The target is ubiquitinyl hydrolase 1 from Strongyloidea, possibly a single domain of it.

Target sequence: MVVWFDGRLPVERIRFENLSAVIVNVPTCNYIPLWKGRHWYTILRQETGRFFNLDSKLNQPEEITDIVQYCRNLLSRTQDANQLFLVGKGDPSSFLHPE

Starting binder: NNSVANMLAALIIGVAPVAADEGKAEVQLGNNVIELLKDPDDPKVIKIRVRKLSDKDKELAKELKEALKDPDFRKHLKKNHKFAGLKFEIIPSQ

This is the structural model for those sequences.
């Protein structure tokens, strides 16, 4: 299942332990207008619970040791309109903490 | 176009492990559903099928073919052992 995350919510609402991946949308270049260039990449959660950035711009996958802070930093740049999509098994209601 | 192919490549990479573990995964994109289906005869094959909800959505299968040919997508498959040996086949809609 794939669910858009409302970036106005705190990242702490995400149950990262229940995800298989996080799909990310960012500007292609920091200097290009948003509507002209978007770049999509995937952060994959391994069986060990470690997250790896599979962005094709990287020469090789890179571990993200603090997924909460990584996602918080992305969403804090509101001008970039960064988007997160949560991927996991089972019911999407399990991707977020209850509120 | 490279933006759509890049988006689809990221979706396939993120969703394929779910399909491999559960036999099937679906993503809805507007009036289309993209289905990833584990091949029952070959565990290394994941089939991709577009299921149209409306005749107005005609080009997604073409964009999926471009996504599978994208050098960046193939770089992901080559560099991540979770995808080692996996093949993706686009199959006709029913």
């Amino acid at each position: 299942m794939v669910v858009w995350f409302d970036g106005r919510l705190p990242v702490e609402r995400i149950r990262f332990e229940n995800l298989s991946a996080v799909i990310v949308n960012v500007p292609t270049c920091n200097y290009i207008p948003l509507w002209k260039g978007r770049h999509w990449y995937t952060i994959l959660r391994q069986e060990t619970g470690r997250f790896f950035n599979l962005d094709s711009k990287l020469n090789q996958p890179e571990e993200i040791t603090d997924i909460v802070q990584y996602c918080r930093n992305l969403l804090s740049r509101t001008q970039d309109a960064n988007q997160l999509f949560l991927v996991g098994k089972g019911d999407p209601s399990s991707f977020l903490h209850p509120e | 176009n490279n933006s759509v192919a890049n988006m689809l490549a990221a979706l396939i990479i993120g969703v394929a492990p779910v399909a491999a573990d559960e036999g099937k995964a679906e993503v809805q994109l507007g009036n289309n559903v993209i289905e990833l289906l584990k091949d029952p005869d070959d565990p290394k094959v994941i089939k991709i099928r577009v299921r149209k909800l409306s005749d107005k959505d005609k080009e997604l299968a073409k964009e999926l073919k471009e996504a599978l040919k994208d050098p960046d997508f193939r770089k992901h498959l080559k560099k991540n052992h979770k995808f080692a040996g996996l093949k993706f086949e686009i199959i006709p809609s029913q």

All structures and binding effects here are inferred by computation, not observed.

The first mutant changes I to Y at position 13 and F to W at position 83. Predicted binding drops, and the starting design remains the incumbent. Binder I13, in the first helix, lies against target T42, and binder F83, in the third, against target L44. The larger rings may crowd these strand residues, but the mutant has no reliable pose to show it.

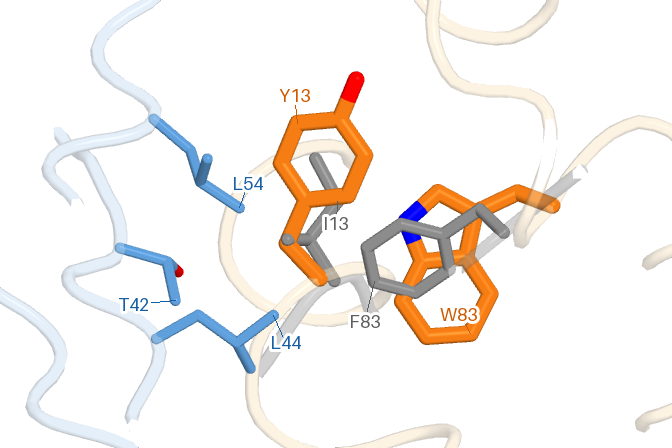
I to Y at position 13 and F to W at position 83 beside target T42, L44 and L54, with old side chains gray, new ones orange and target residues blue. The close-ups each come from a single predicted structure, whose polar contacts are dashed; the description keeps to bonds found in a majority of the models.

With I to L at position 13 and K to E at position 79, the binder is likely looser than the incumbent. Leucine shifts the branch of the side chain facing target T42, while glutamate cannot donate the hydrogen bond that binder K79 gives the backbone of target N59. Either could matter, and the mutant's placement is uncertain.

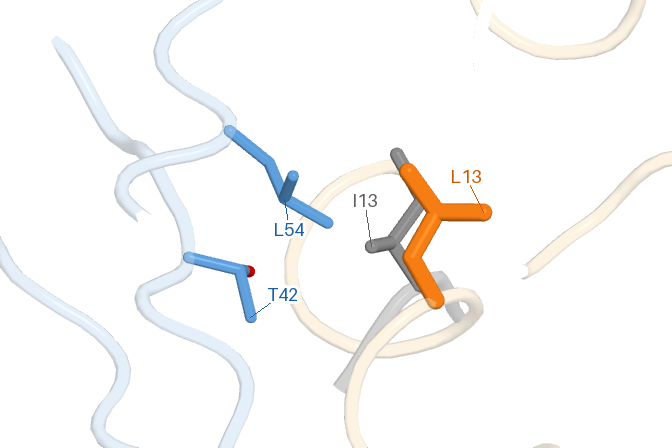
I to L at position 13, overlaid on the earlier pose, near target T42 and L54.

Changing A to R at position 20 and H to E at position 76 greatly reduces modelled binding. Binder A20 has no steady contact, but H76 rests on the target's L54–S56 loop and hydrogen-bonds to its backbone. No dependable pose emerges, though a carboxylate would plausibly be unwelcome beside target D55.

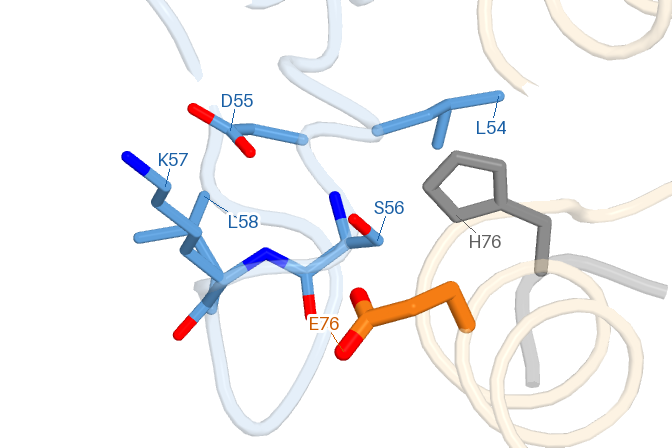
H to E at position 76, overlaid on the earlier pose, along target L54 to L58.

Given F to V at position 73 and N to S at position 80, the target is predicted to associate far more readily, and this mutant becomes the incumbent. Neither residue at binder position 73 touches the target steadily, and S80 only grazes target L54, where N80 sat firmly. The gains appear nearby: binder F83 adds target Q46 and F52, and K79 bonds to the backbone of target L58. Smaller side chains may let the third helix settle more snugly, although neither change can be credited alone.

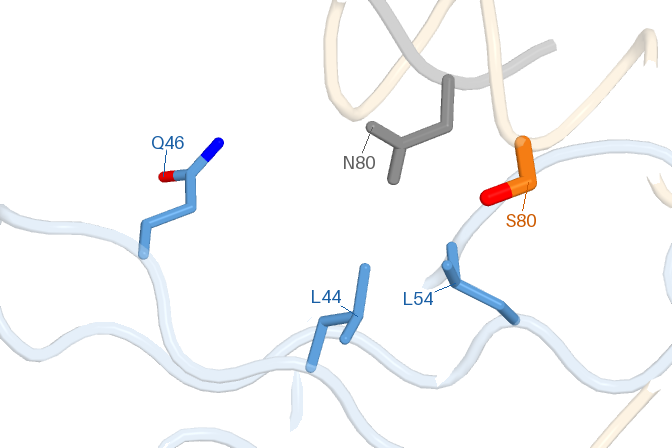
N to S at position 80, near target L44, Q46 and L54.

With G to A at position 14 and D to K at position 41, expected binding falls. Binder position 41, in a loop, has no steady contact either way. G14 skims target A21, I23, T42, L44 and V87, whereas alanine presses on I23 and T42, and binder I13 loses target L44. The added methyl may prop the helix away from the strands.

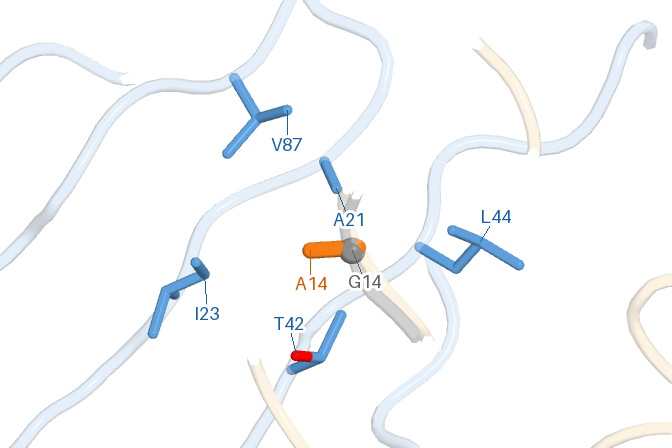
G to A at position 14, facing target A21, I23, T42, L44 and V87.

Pairing I to L at position 13 with E to L at position 22 gives a binder that is likely much looser. In the incumbent, I13 covers target T42 and L44, and E22 lies against target K89. Leucine reshapes the first contact and removes a complementary charge from the second. Without a trustworthy pose, their effects cannot be separated.

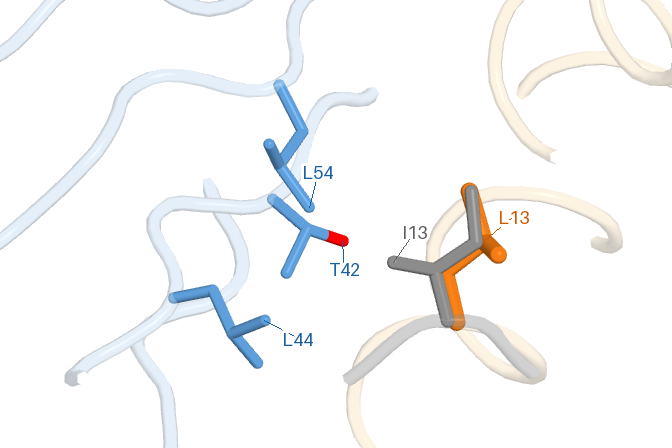
I to L at position 13, near target T42, L44 and L54.

The mutant with N to W at position 6 and F to L at position 83 shows sharply reduced binding in the prediction, and no settled pose. Binder N6 hydrogen-bonds to target H39 and the W40 backbone, a pairing that a bulky indole is unlikely to reproduce. F83 spans target L44, Q46, F52, L54 and P61, a patch that leucine would probably fill less fully.

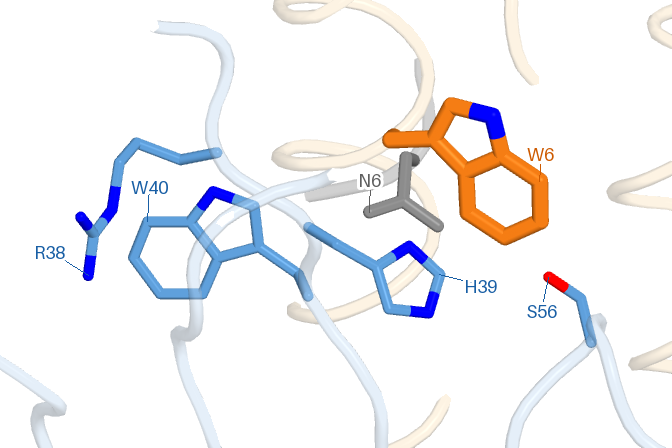
N to W at position 6, overlaid on the earlier pose, near target R38, H39 and W40.

With P to L at position 17 and H to F at position 81, the target is expected to associate more readily, making this the new incumbent. Binder P17 brushes target L44, and leucine extends that light touch to S20, R45 and K89. Position 81 makes no steady contact before or after. Binder I13 meanwhile loses target L44, V18 loses target K89, and H76 loses its bond to the target L54 backbone. The contacts do not explain the gain, though removing a proline may steady the first helix.

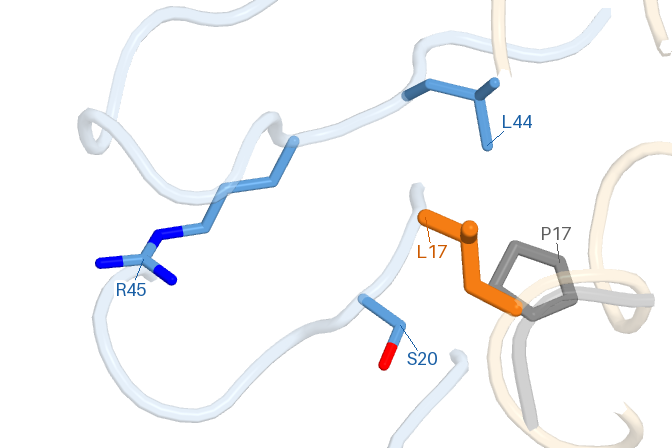
P to L at position 17, beside target S20, L44 and R45.

Given L to V at position 11 and F to E at position 83, predicted binding drops steeply. Either residue at binder position 11 just reaches target I23. E83 gains hydrogen bonds to target Q46 and keeps L54 and P61, but gives up F52. The new bonds probably cannot repay the cost of putting a charge on a largely nonpolar patch.

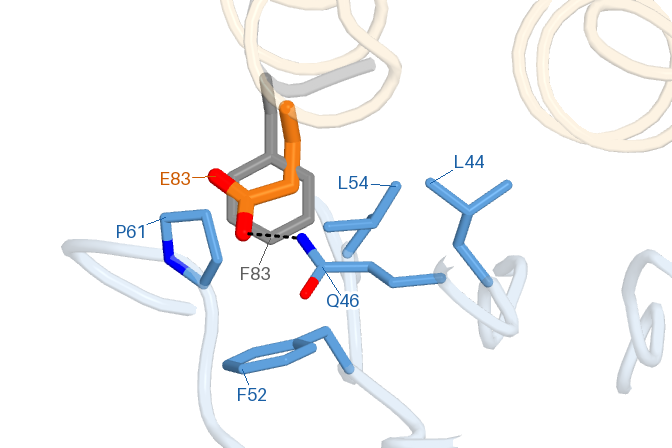
F to E at position 83, among target L44, Q46, F52, L54 and P61.

With V to T at position 15 and H to Y at position 76, the binder is likely on par with the incumbent, which stays. Binder T15 grazes target V2 and V87 as valine does. Y76 broadens histidine's contact with target S56 to L54 and D55, and hydrogen-bonds to the L54 and S56 backbone. A polar ring seems acceptable here, but the extra contacts bring no evident net gain.

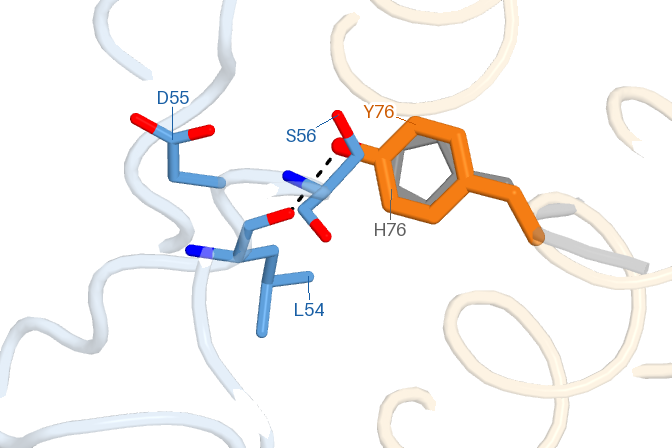
H to Y at position 76, against target L54, D55 and S56.

Changing A to K at position 10 and G to P at position 14 greatly weakens modelled binding and leaves the pose unresolved. Binder A10 nestles against target W40 and Y41, with its backbone bonded to T42. Lysine probably lacks room there, while proline adds bulk at another close approach and removes a backbone hydrogen-bond donor from the helix.

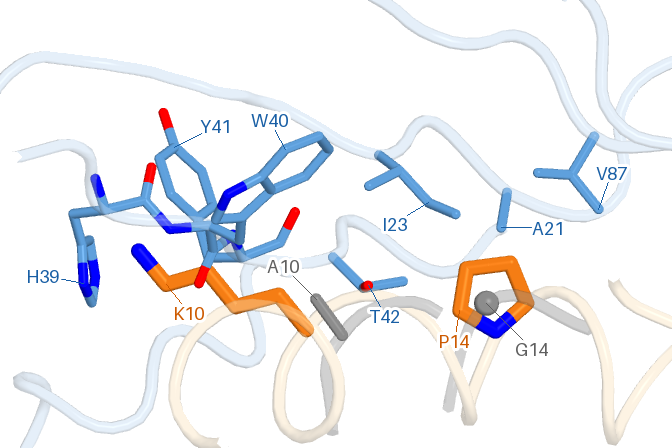
A to K at position 10 and G to P at position 14, overlaid on the earlier pose, near target I23 and W40 to T42.

With V to S at position 18 and S to I at position 80, the target is predicted to associate far less readily. Binder V18 sits on target G88, whereas serine only skims S20 and V87, and binder E22 loses its bond to the target G90 backbone. I80 presses on target L54, as N80 once did. Lost nonpolar contact at 18, renewed bulk at 80, or both may be responsible.

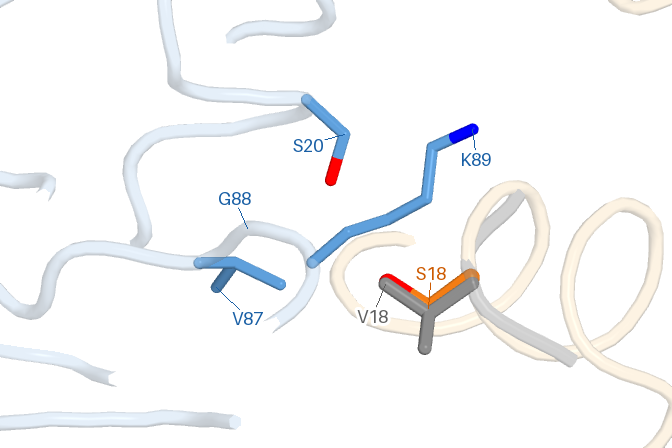
V to S at position 18, near target S20, V87, G88 and K89.

Given N to Q at position 6 and A to D at position 84, expected binding plunges, with no credible pose. Glutamine keeps the amide, but its extra length may spoil the bonds to target H39 and W40. Aspartate puts a charge where binder A84 brushes the nonpolar target L44.

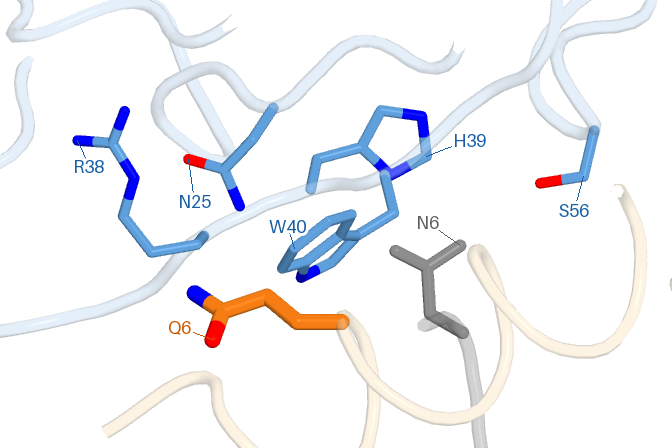
N to Q at position 6, overlaid on the earlier pose, near target R38, H39 and W40.

With L to R at position 17 and V to I at position 18, the binder is likely about as tight as the incumbent and does not replace it. Binder R17 drops leucine's faint contacts, while I18 keeps valine's seat on target G88. Binder I13 regains target L44, and E22 loses its bond to target G90. Either branched nonpolar residue seems to serve at 18.

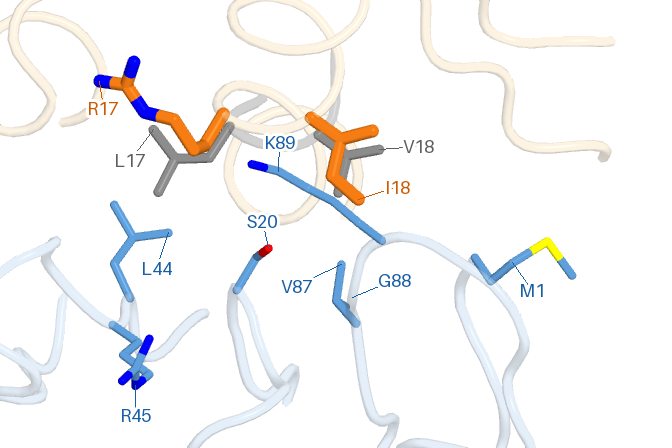
L to R at position 17 and V to I at position 18, near target S20, R45, G88 and K89.

The mutant with G to A at position 14 and D to E at position 21 shows much poorer predicted binding. Binder A14 bears on target I23 and V87. E21 keeps the salt bridge to target K89 and bonds to S20, but no longer lies against K89. Elsewhere, binder S3 and H76 gain hydrogen bonds, while E22 and K79 lose theirs to the target backbone. Both A14 mutants fare worse, which suggests crowding, although each carries a second change.

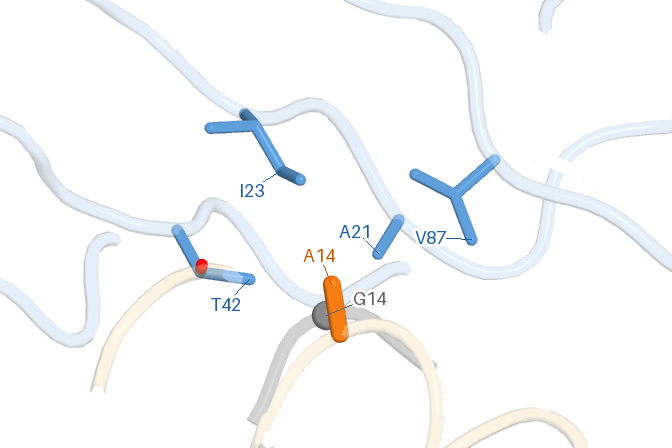
G to A at position 14, facing target A21, I23, T42 and V87.

With L to E at position 11 and L to G at position 17, the target is expected to associate about as readily, and the incumbent stands. Binder E11 lightly touches target V2 and W40 as well as I23. G17 has no steady contact, and binder I13 regains target L44. Leucine appears dispensable at both positions, consistent with its marginal contacts.

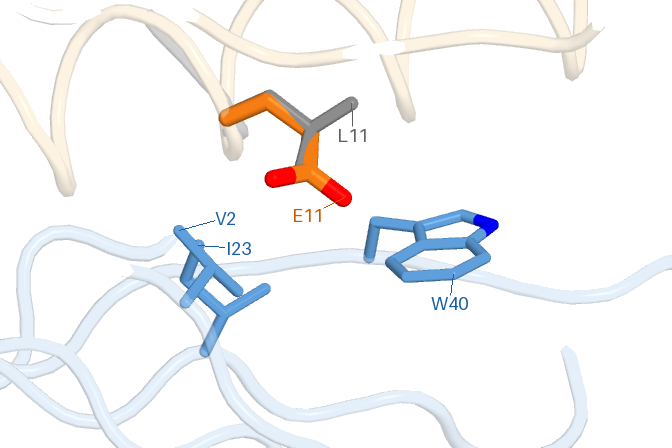
L to E at position 11, near target V2, I23 and W40.

The best design, predicted to bind far better than the start, carries P to L at position 17, F to V at position 73, N to S at position 80 and H to F at position 81.

Final binder: NNSVANMLAALIIGVALVAADEGKAEVQLGNNVIELLKDPDDPKVIKIRVRKLSDKDKELAKELKEALKDPDVRKHLKKSFKFAGLKFEIIPSQ

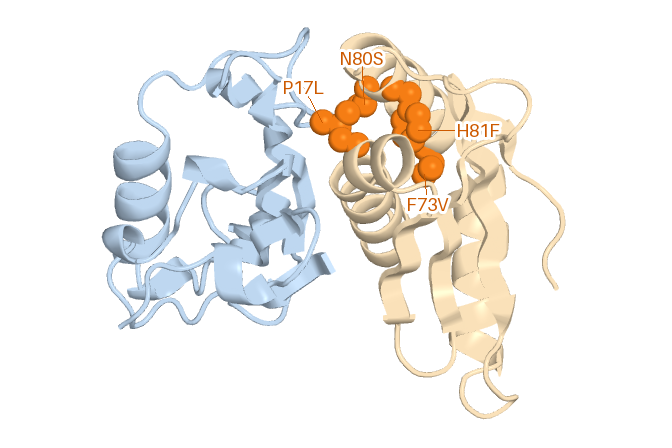
The final complex, with the target pale blue, the binder pale orange and the changed side chains as orange spheres.

Since every mutant pairs two changes, the preferences at single positions remain inferences. In the binder's first helix, the predictions favor N6 for hydrogen bonds to target H39 and W40, M7 against W40, and isoleucine at 13 on target T42. They favor tiny residues at 10 and 14, where the helix approaches the target's strands. Position 18 suits valine or isoleucine over target G88, and acidic D21 and E22 complement target K89. Positions 11 and 17 tolerate more variety, though the incumbent's gain accompanies the loss of proline at 17.

In the third helix, the predictions favor histidine or tyrosine at 76 against target S56, lysine at 79 for the target N59 backbone, and a small residue at 80 beside target L54. Phenylalanine at 83 suits the patch of target Q46, F52, L54 and P61. They disfavor added bulk at 6, 10, 14 and 80, and acidic side chains at 76, 79, 83 and 84.